# Fitting a nanobody to a Pseudomonas DUF6916 protein

How does a binder grip a surface where greasy side chains lie among exposed backbone groups and acidic residues? It must cover the nonpolar parts while giving a partner to the polar groups it takes away from water. That is the problem a nanobody faces on this target, a DUF6916 domain-containing protein from Pseudomonas. All structures and binding effects here are computed predictions, with no experimental measurement behind them.

Target sequence: MTIESLLPLVGSCFVSQTSHGSMPLYLYSVEALDRRGLPEHFAAPLSLIFSGSTQQMMSQDNYLLEHAEIGSLKLFLVPVVAPGTAPRDSAHYYQALLS

Starting nanobody: QVQLVESGGGLVQAGGSLRLSCAASGSISSIDSAGWYRQAPGKQRELVATIPPFGITNYADSVKGRFTISRDNAKNTVYLQMNSLKPEDTAVYYCRHYYVDSGTPKAYWGQGTQVTVSS

Residues are numbered sequentially along each chain, without an antibody numbering scheme. Target residues are always identified as such, and all others belong to the nanobody, whose binding loops are CDR1, CDR2 and CDR3. Each candidate is made from, and compared with, the parent: the best design so far.

## Candidate 1: Ile56→Ala

What follows from trimming this CDR2 side chain to a methyl group?

Result: Predicted binding is essentially unchanged, and the parent stays. Ile56 rests against target Tyr28, Ala86 and Pro87. Alanine loses the proline contact but forms a backbone hydrogen bond to target Tyr93. Target Val10 also loses contact with binder Asn58 while its backbone gains a hydrogen bond from binder Tyr37. Gains and losses may cancel.

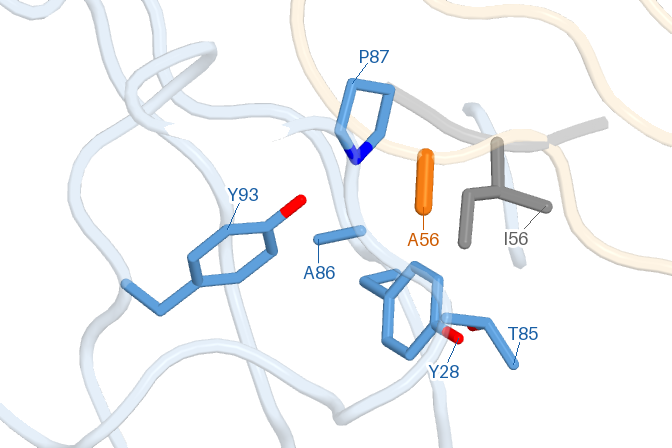
Ile56→Ala near target Tyr28, Ala86, Pro87 and Tyr93, with the old side chain gray, the new one orange and target residues blue. The close-ups each come from a single predicted structure, whose polar contacts are dashed; only those that persist from model to model count as bonds in the text.

## Candidate 2: Asn58→Asp and Tyr98→Arg

How does the site respond to an acid in CDR2 and a base in CDR3?

Result: The pair is expected to hurt greatly and is dropped. In the parent, Asn58 meets target Val10 and Tyr98 lies against target Ser12. The candidate cannot be placed reliably on the target. Burying charges beside uncharged partners may be costly, though neither edit is tested alone.

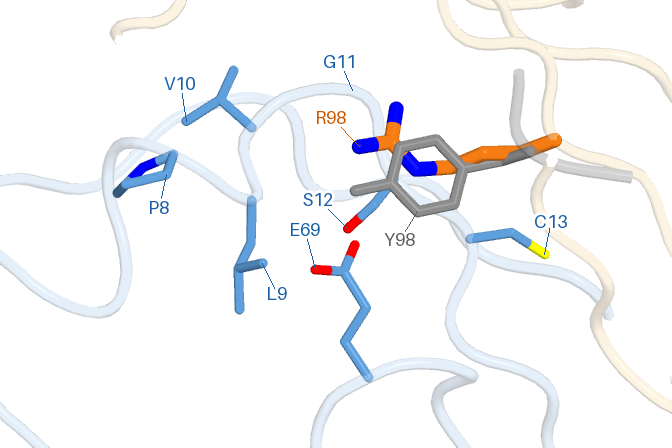
Tyr98→Arg with target residues Pro8 through Cys13 and Glu69.

## Candidate 3: Arg96→Lys and Tyr98→Trp

What if CDR3 swaps one base for another and takes a larger ring?

Result: Predicted binding is improved, and both edits enter the parent. Lys96 keeps the salt bridge to target Glu69, though without arginine's packing there. Trp98 covers target Gly11 as well as Ser12. A broad indole plausibly suits this stretch of small residues, but the gain belongs to the pair.

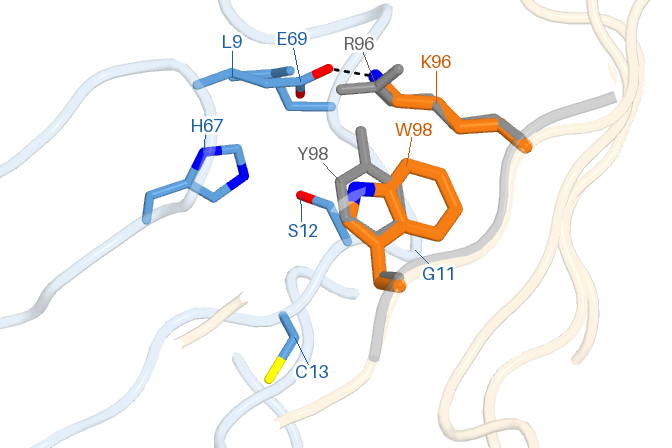
Tyr98→Trp and Arg96→Lys near target Gly11, Ser12, His67 and Glu69.

## Candidate 4: Ser33→Arg, Thr50→Ser, Val100→Ser and Lys106→Asn

What comes of editing all three loops together?

Result: This is expected to be a much weaker binder, so the parent stands. Ser33 normally hydrogen-bonds to the backbone of target Gly11, with binder Thr50 against the same glycine. Val100 contacts target Val15, and Lys106 grazes target Ala68. No dependable complex emerges. Arginine may crowd the serine's site, and Ser100 offers less nonpolar surface.

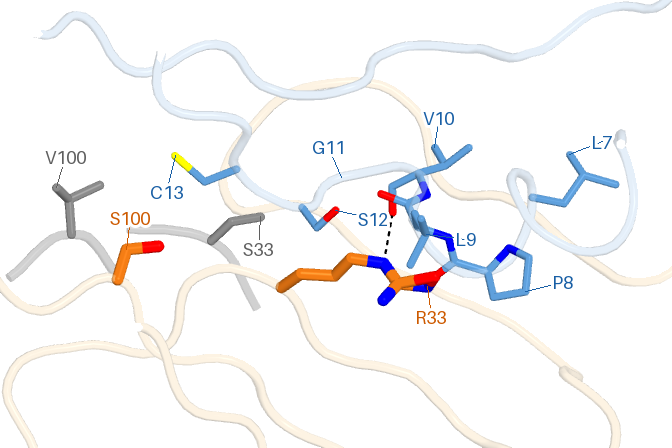
Ser33→Arg and Val100→Ser with target residues Leu7 through Cys13.

## Candidate 5: Pro53→Asn

How does exchanging a rigid CDR2 proline for an amide affect binding?

Result: The predicted effect is positive, and Asn53 is carried forward. Both residues contact target Tyr26, so the differences lie elsewhere. Asp32 gains contact with target Cys13 and a hydrogen bond to target Tyr26, while Thr50 now bonds to the backbone of target Val10. Phe54 gives up packing against target Ser51 and Ala91. Releasing proline's constraint may let the loops settle more favorably.

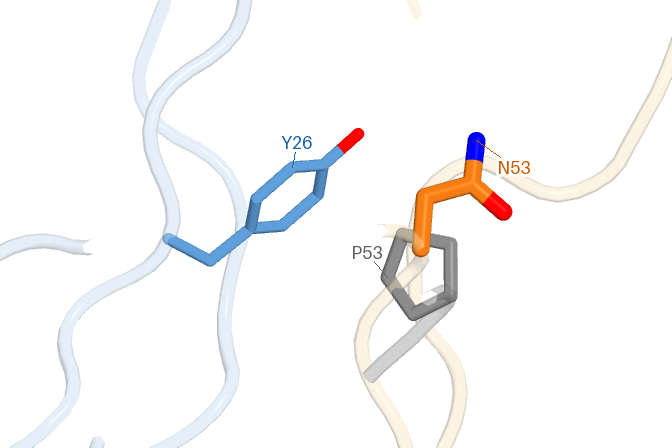
Pro53→Asn beside target Tyr26.

## Candidate 6: Ile56→Leu

Does it matter where this CDR2 side chain branches?

Result: Predicted binding stays about the same, and Ile56 is retained. Leucine keeps the contacts with target Tyr28, Thr85 and Ala86, reaches target Pro83 and makes a backbone hydrogen bond to target Tyr93. Possibly offsetting this, framework Tyr37 and Leu47 lose their packing against target Pro8, and Thr50 loses its bond to target Val10.

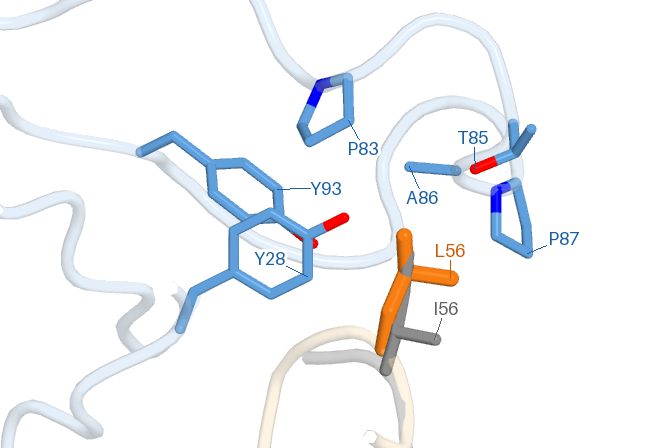
Ile56→Leu among target Tyr28, Pro83, Thr85, Ala86 and Tyr93.

## Candidate 7: Ser33→Asp, Phe54→Tyr, Ile56→Val and Val100→Ile

What happens when three conservative edits accompany a new acid in CDR1?

Result: Predicted binding is sharply reduced, and the parent is kept. The edited positions normally engage target Gly11, Tyr26, Tyr28 and Val15, among others, but the candidate has no trustworthy bound arrangement. Aspartate is a suspect because it cannot donate a hydrogen bond to the target backbone as serine can.

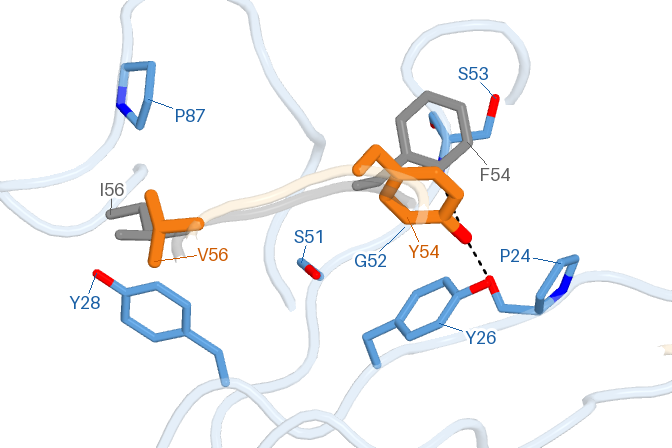
Phe54→Tyr and Ile56→Val near target Tyr26, Tyr28, Gly52 and Ser53.

## Candidate 8: Asp32→Tyr and Gly103→Leu

What does extra bulk in CDR1 and CDR3 do?

Result: The predicted effect is strongly negative, and neither edit is kept. Tyr32 adds contact with target Pro24 and keeps its backbone bond to target Tyr26, but aspartate's side-chain bond to that residue disappears. Gly103's backbone bond to target Gln17 gives way to glancing leucine contacts, and Leu47 leaves target Pro8. The added surface apparently fails to repay these losses.

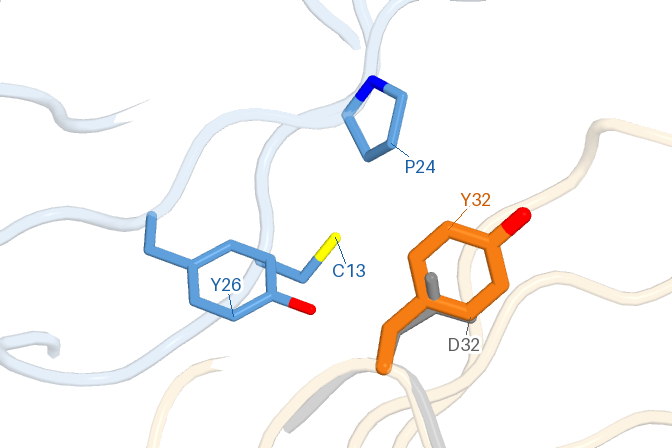
Asp32→Tyr with target Cys13, Pro24 and Tyr26.

## Candidate 9: Asp32→Glu and Ser33→Gln

How do two longer polar side chains fare in CDR1?

Result: They are expected to hurt considerably, leaving the parent in place. Asp32 hydrogen-bonds to target Tyr26, and Ser33 to the backbone of target Gly11. The new contacts are too uncertain to describe, but longer side chains could overshoot partners that short ones already reach.

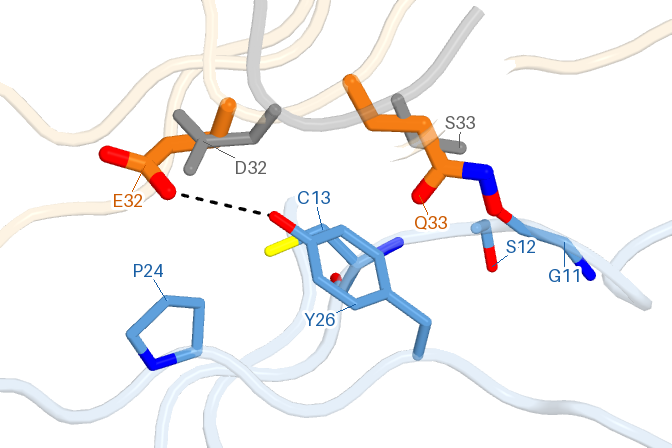
Ser33→Gln and Asp32→Glu near target Gly11, Cys13 and Tyr26.

## Candidate 10: Thr50→Ile and Trp98→Thr

What if CDR2 gives up a threonine and CDR3 acquires one?

Result: A far weaker binder is expected, and the edits are discarded. No reliable binding geometry is found. Isoleucine lacks the hydroxyl with which Thr50 bonds to the backbone of target Val10. Threonine is probably too small to replace Trp98, which covers target Ser12 and Cys13 and hydrogen-bonds to target Glu69.

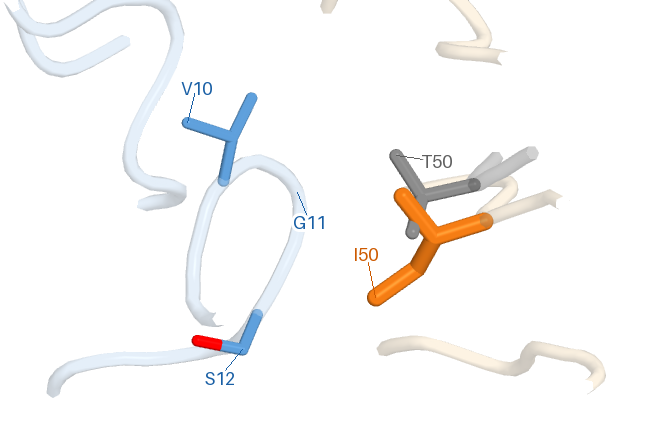
Thr50→Ile beside target Val10, Gly11 and Ser12.

## Candidate 11: Asn53→Ser, Phe54→Leu, Lys96→Gly and Gly103→Ile

What is the effect of shrinking three residues and enlarging a fourth?

Result: Predicted binding is greatly reduced, so the parent continues. Asn53 and Phe54 ordinarily touch target Tyr26, while Gly103 bonds to target Gln17. The candidate's placement is unresolved, but glycine cannot preserve Lys96's salt bridge to target Glu69. That loss may contribute alongside the other edits.

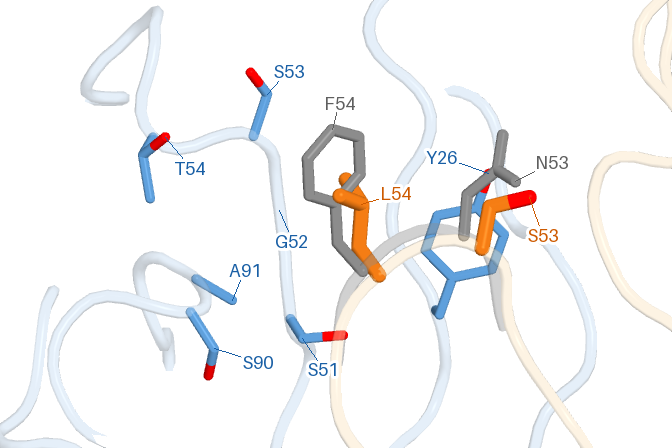
Phe54→Leu and Asn53→Ser near target Tyr26, Ser51, Gly52 and Ser53.

## Candidate 12: Ser33→Glu, Thr50→Glu, Phe54→Asp and Asn58→Lys

How does the interface take four new charges in CDR1 and CDR2?

Result: The predicted effect is large and negative, and nothing is carried forward. The parent's residues face an uncharged surface that includes target Val10, Gly11, Tyr26 and Gly52. The model gives no credible complex, perhaps because these charges would shed water without finding opposite charges on the target.

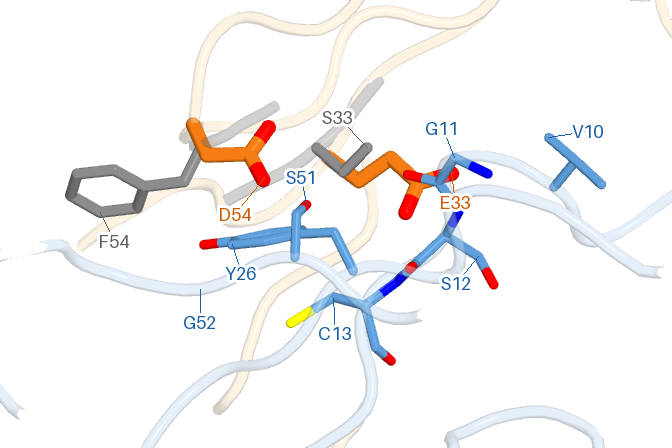
Phe54→Asp and Ser33→Glu laid onto the parent's pose, near target Gly11, Tyr26 and Gly52.

## Candidate 13: Ala107→Asp

What does a single acid do at the interface's edge in CDR3?

Result: It is expected to hurt severely, and Ala107 stays. Alanine only brushes target Ala68 and Glu69, yet with aspartate the nanobody has no convincing placement. Repulsion from target Glu69 is a reasonable inference. Even a marginal contact can restrict which chemistry a position accepts.

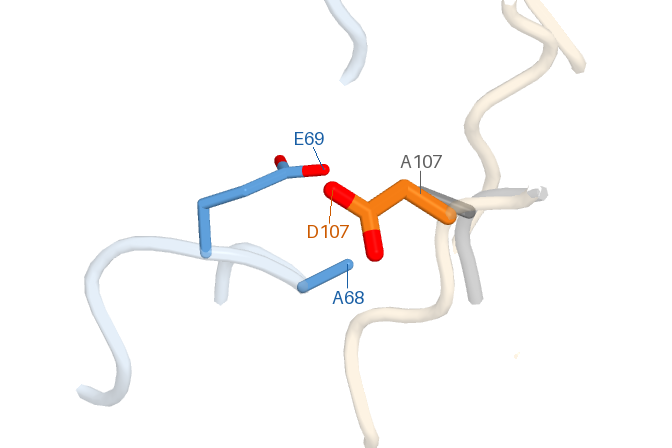
Ala107→Asp laid onto the parent's pose beside target Ala68 and Glu69.

## Candidate 14: Trp98→Phe

How does a phenyl ring compare with the indole in CDR3?

Result: Predicted binding is much reduced, so tryptophan remains. Phenylalanine still meets target Ser12 but loses target Cys13 and the hydrogen bond to target Glu69. Asp32 also loses target Cys13, and Tyr37 and Leu47 stop packing against target Pro8. This isolated edit suggests that the indole's size, its NH group or both help seat the wider interface.

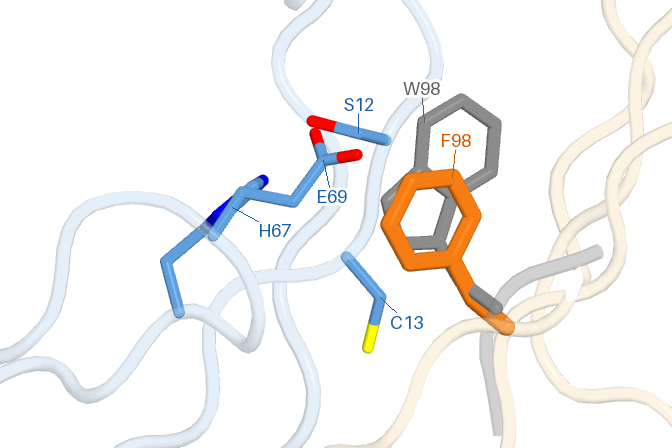
Trp98→Phe with target Ser12, Cys13, His67 and Glu69.

## Candidate 15: Ile56→Val

What follows from removing one carbon at this CDR2 position?

Result: The predicted effect is roughly neutral, and the parent is retained. Valine keeps target Tyr28 and Ala86 but no longer reaches target Thr85. Together with alanine and leucine, it suggests that this position tolerates aliphatic side chains of several sizes.

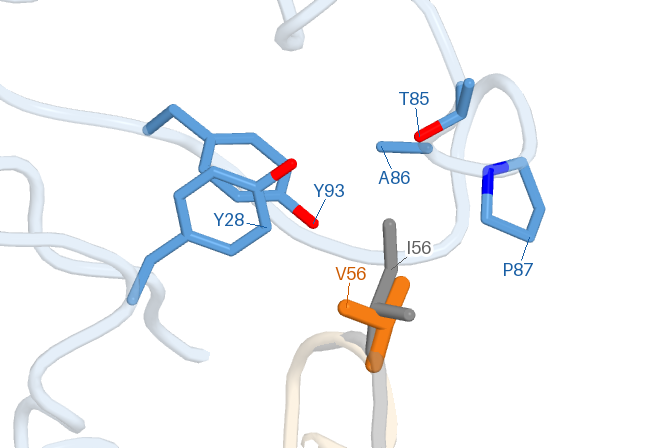
Ile56→Val near target Tyr28, Thr85 and Ala86.

## Candidate 16: Ser33→Gln, Ile56→Ser, Gly103→Tyr and Pro105→Tyr

What do two CDR3 tyrosines do alongside polar edits in the other loops?

Result: This candidate is expected to be a much weaker binder and is set aside. Its contacts cannot be assigned with confidence. Tyrosines may be too bulky where Gly103 bonds to target Gln17 and Pro105 nestles against target Val15, Glu66 and His67. Replacing Ser33 beside target Gly11, or Ile56 beside target Tyr28, could also matter.

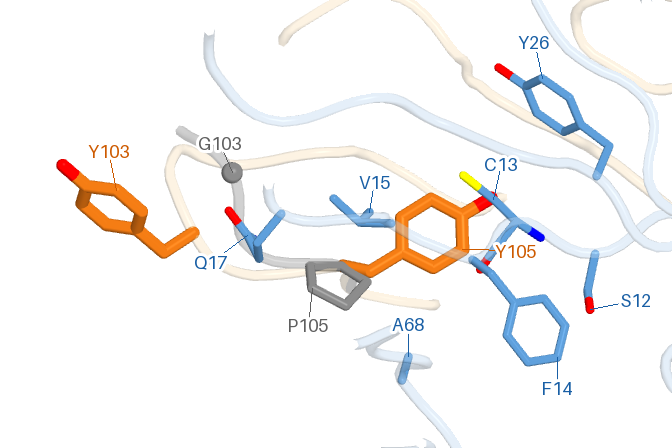
Pro105→Tyr and Gly103→Tyr laid onto the parent's pose, near target Val15, Gln17 and Ala68.

## Candidate 17: Ser33→Asp, Thr50→Gly, Pro52→Leu and Gly55→Leu

What happens when CDR2's glycine and proline pattern changes and CDR1 gains an acid?

Result: Predicted binding is steeply reduced, and the parent holds. No well-defined complex results. The edits remove the hydroxyls that bond to the backbone of target Val10 and Gly11. The leucines might also reshape CDR2, where Pro52 meets target Tyr26 and Gly55 skims target Ser51, Ala91 and Tyr93.

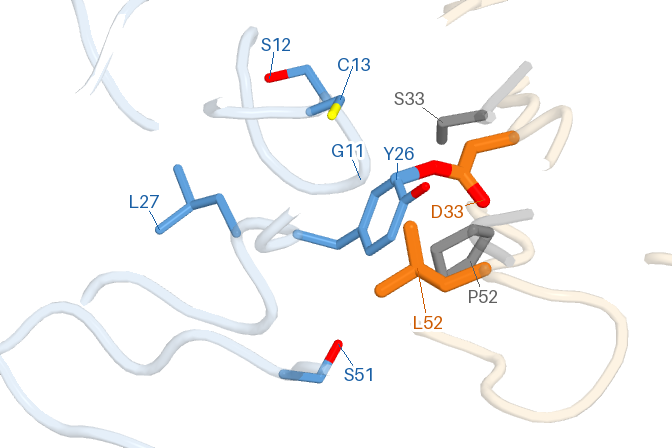
Ser33→Asp and Pro52→Leu near target Gly11, Tyr26 and Ser51.

## Candidate 18: Asp32→His, Phe54→Ile, Asn58→Tyr and Lys96→Arg

What comes of adding two rings, removing another and exchanging a base?

Result: The combination is expected to help and becomes the parent. His32 adds target Pro24 to its contacts with target Cys13 and Tyr26, though the hydrogen bonds to that tyrosine disappear. Ile54 preserves phenylalanine's contacts and adds packing against target Ser51 and Ala91. Tyr58 still meets target Val10, and Arg96 maintains the salt bridge.

Trp98 meanwhile gains target Leu9, His67 and Ala68, while losing target Cys13 and its bond to target Glu69. Val100 loses target Pro24. Better packing may outweigh the lost hydrogen bonds, but no single edit can be credited.

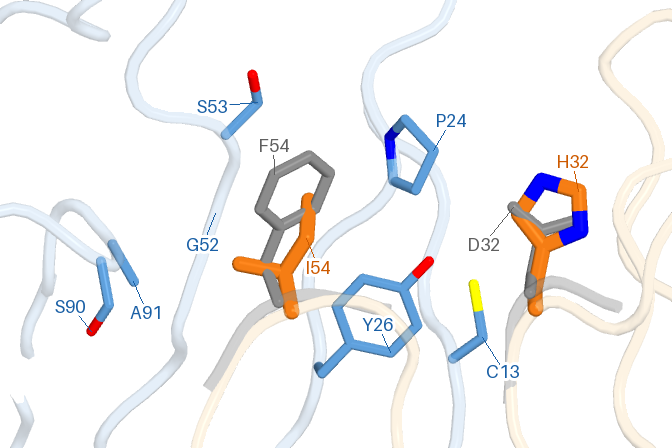
Phe54→Ile and Asp32→His among target Cys13, Pro24, Tyr26, Gly52 and Ala91.

## Candidate 19: Ile54→Arg

How does a long, basic side chain fare at this CDR2 position?

Result: Predicted binding is reduced, and Ile54 stays. Arginine retains target Tyr26, Gly52 and Ser53 and the backbone bond to target Ser51, but loses packing against target Ser51 and Ala91. Binder Asn53 gains a hydrogen bond to target Tyr26, which apparently does not compensate.

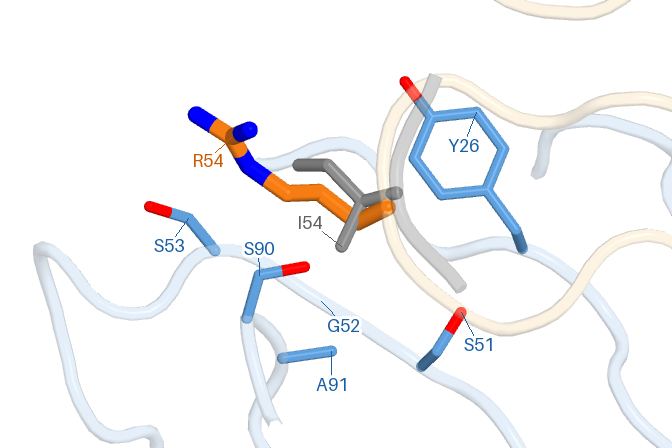
Ile54→Arg near target Tyr26, Ser51, Gly52, Ser53 and Ala91.

## The final design

Candidate 18 is the best overall. It is expected to be a much stronger binder than the starting nanobody, and its interface is modelled with confidence. It carries Asp32→His, Pro53→Asn, Phe54→Ile, Asn58→Tyr and Tyr98→Trp, with position 96 back at its original arginine.

Final sequence: QVQLVESGGGLVQAGGSLRLSCAASGSISSIHSAGWYRQAPGKQRELVATIPNIGITYYADSVKGRFTISRDNAKNTVYLQMNSLKPEDTAVYYCRHWYVDSGTPKAYWGQGTQVTVSS

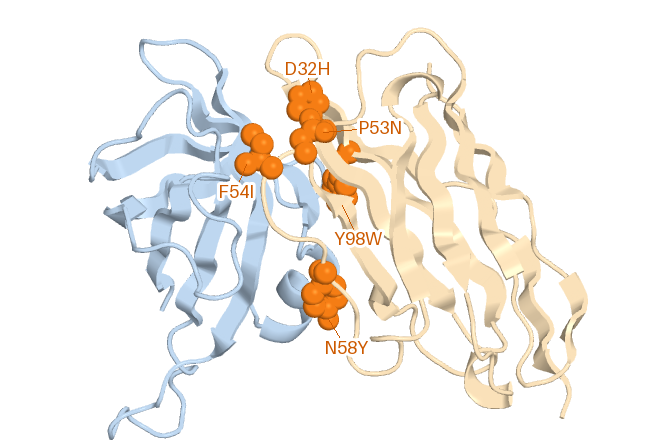
The whole final complex, with the target pale blue, the binder pale orange and side chains that differ from the start as orange spheres.

## What this target wants from a binder

The predictions favor close packing around target Tyr26, supplied by binder His32, Ser33, Pro52, Asn53 and Ile54. Single edits support asparagine over proline at 53 and nonpolar isoleucine over arginine at 54. His32 and Tyr58 are supported only as part of a group, while position 56 accepts alanine, valine, leucine or isoleucine.

Along the backbone of target Pro8, Val10 and Gly11, the favored design places hydroxyls from binder Tyr37, Thr50 and Ser33. Every candidate replacing Ser33, Thr50 or Gly103 has much weaker predicted binding, although other edits always accompany those changes. Keeping these three residues is the cautious choice.

In CDR3, the predictions favor tryptophan at 98, arginine or lysine at 96 opposite target Glu69, and compact nonpolar residues at 100 and 105 against target Val15. They argue against a smaller side chain at 98 and aspartate at 107, and more tentatively against bulk at 103 or new charges facing the target's uncharged surface.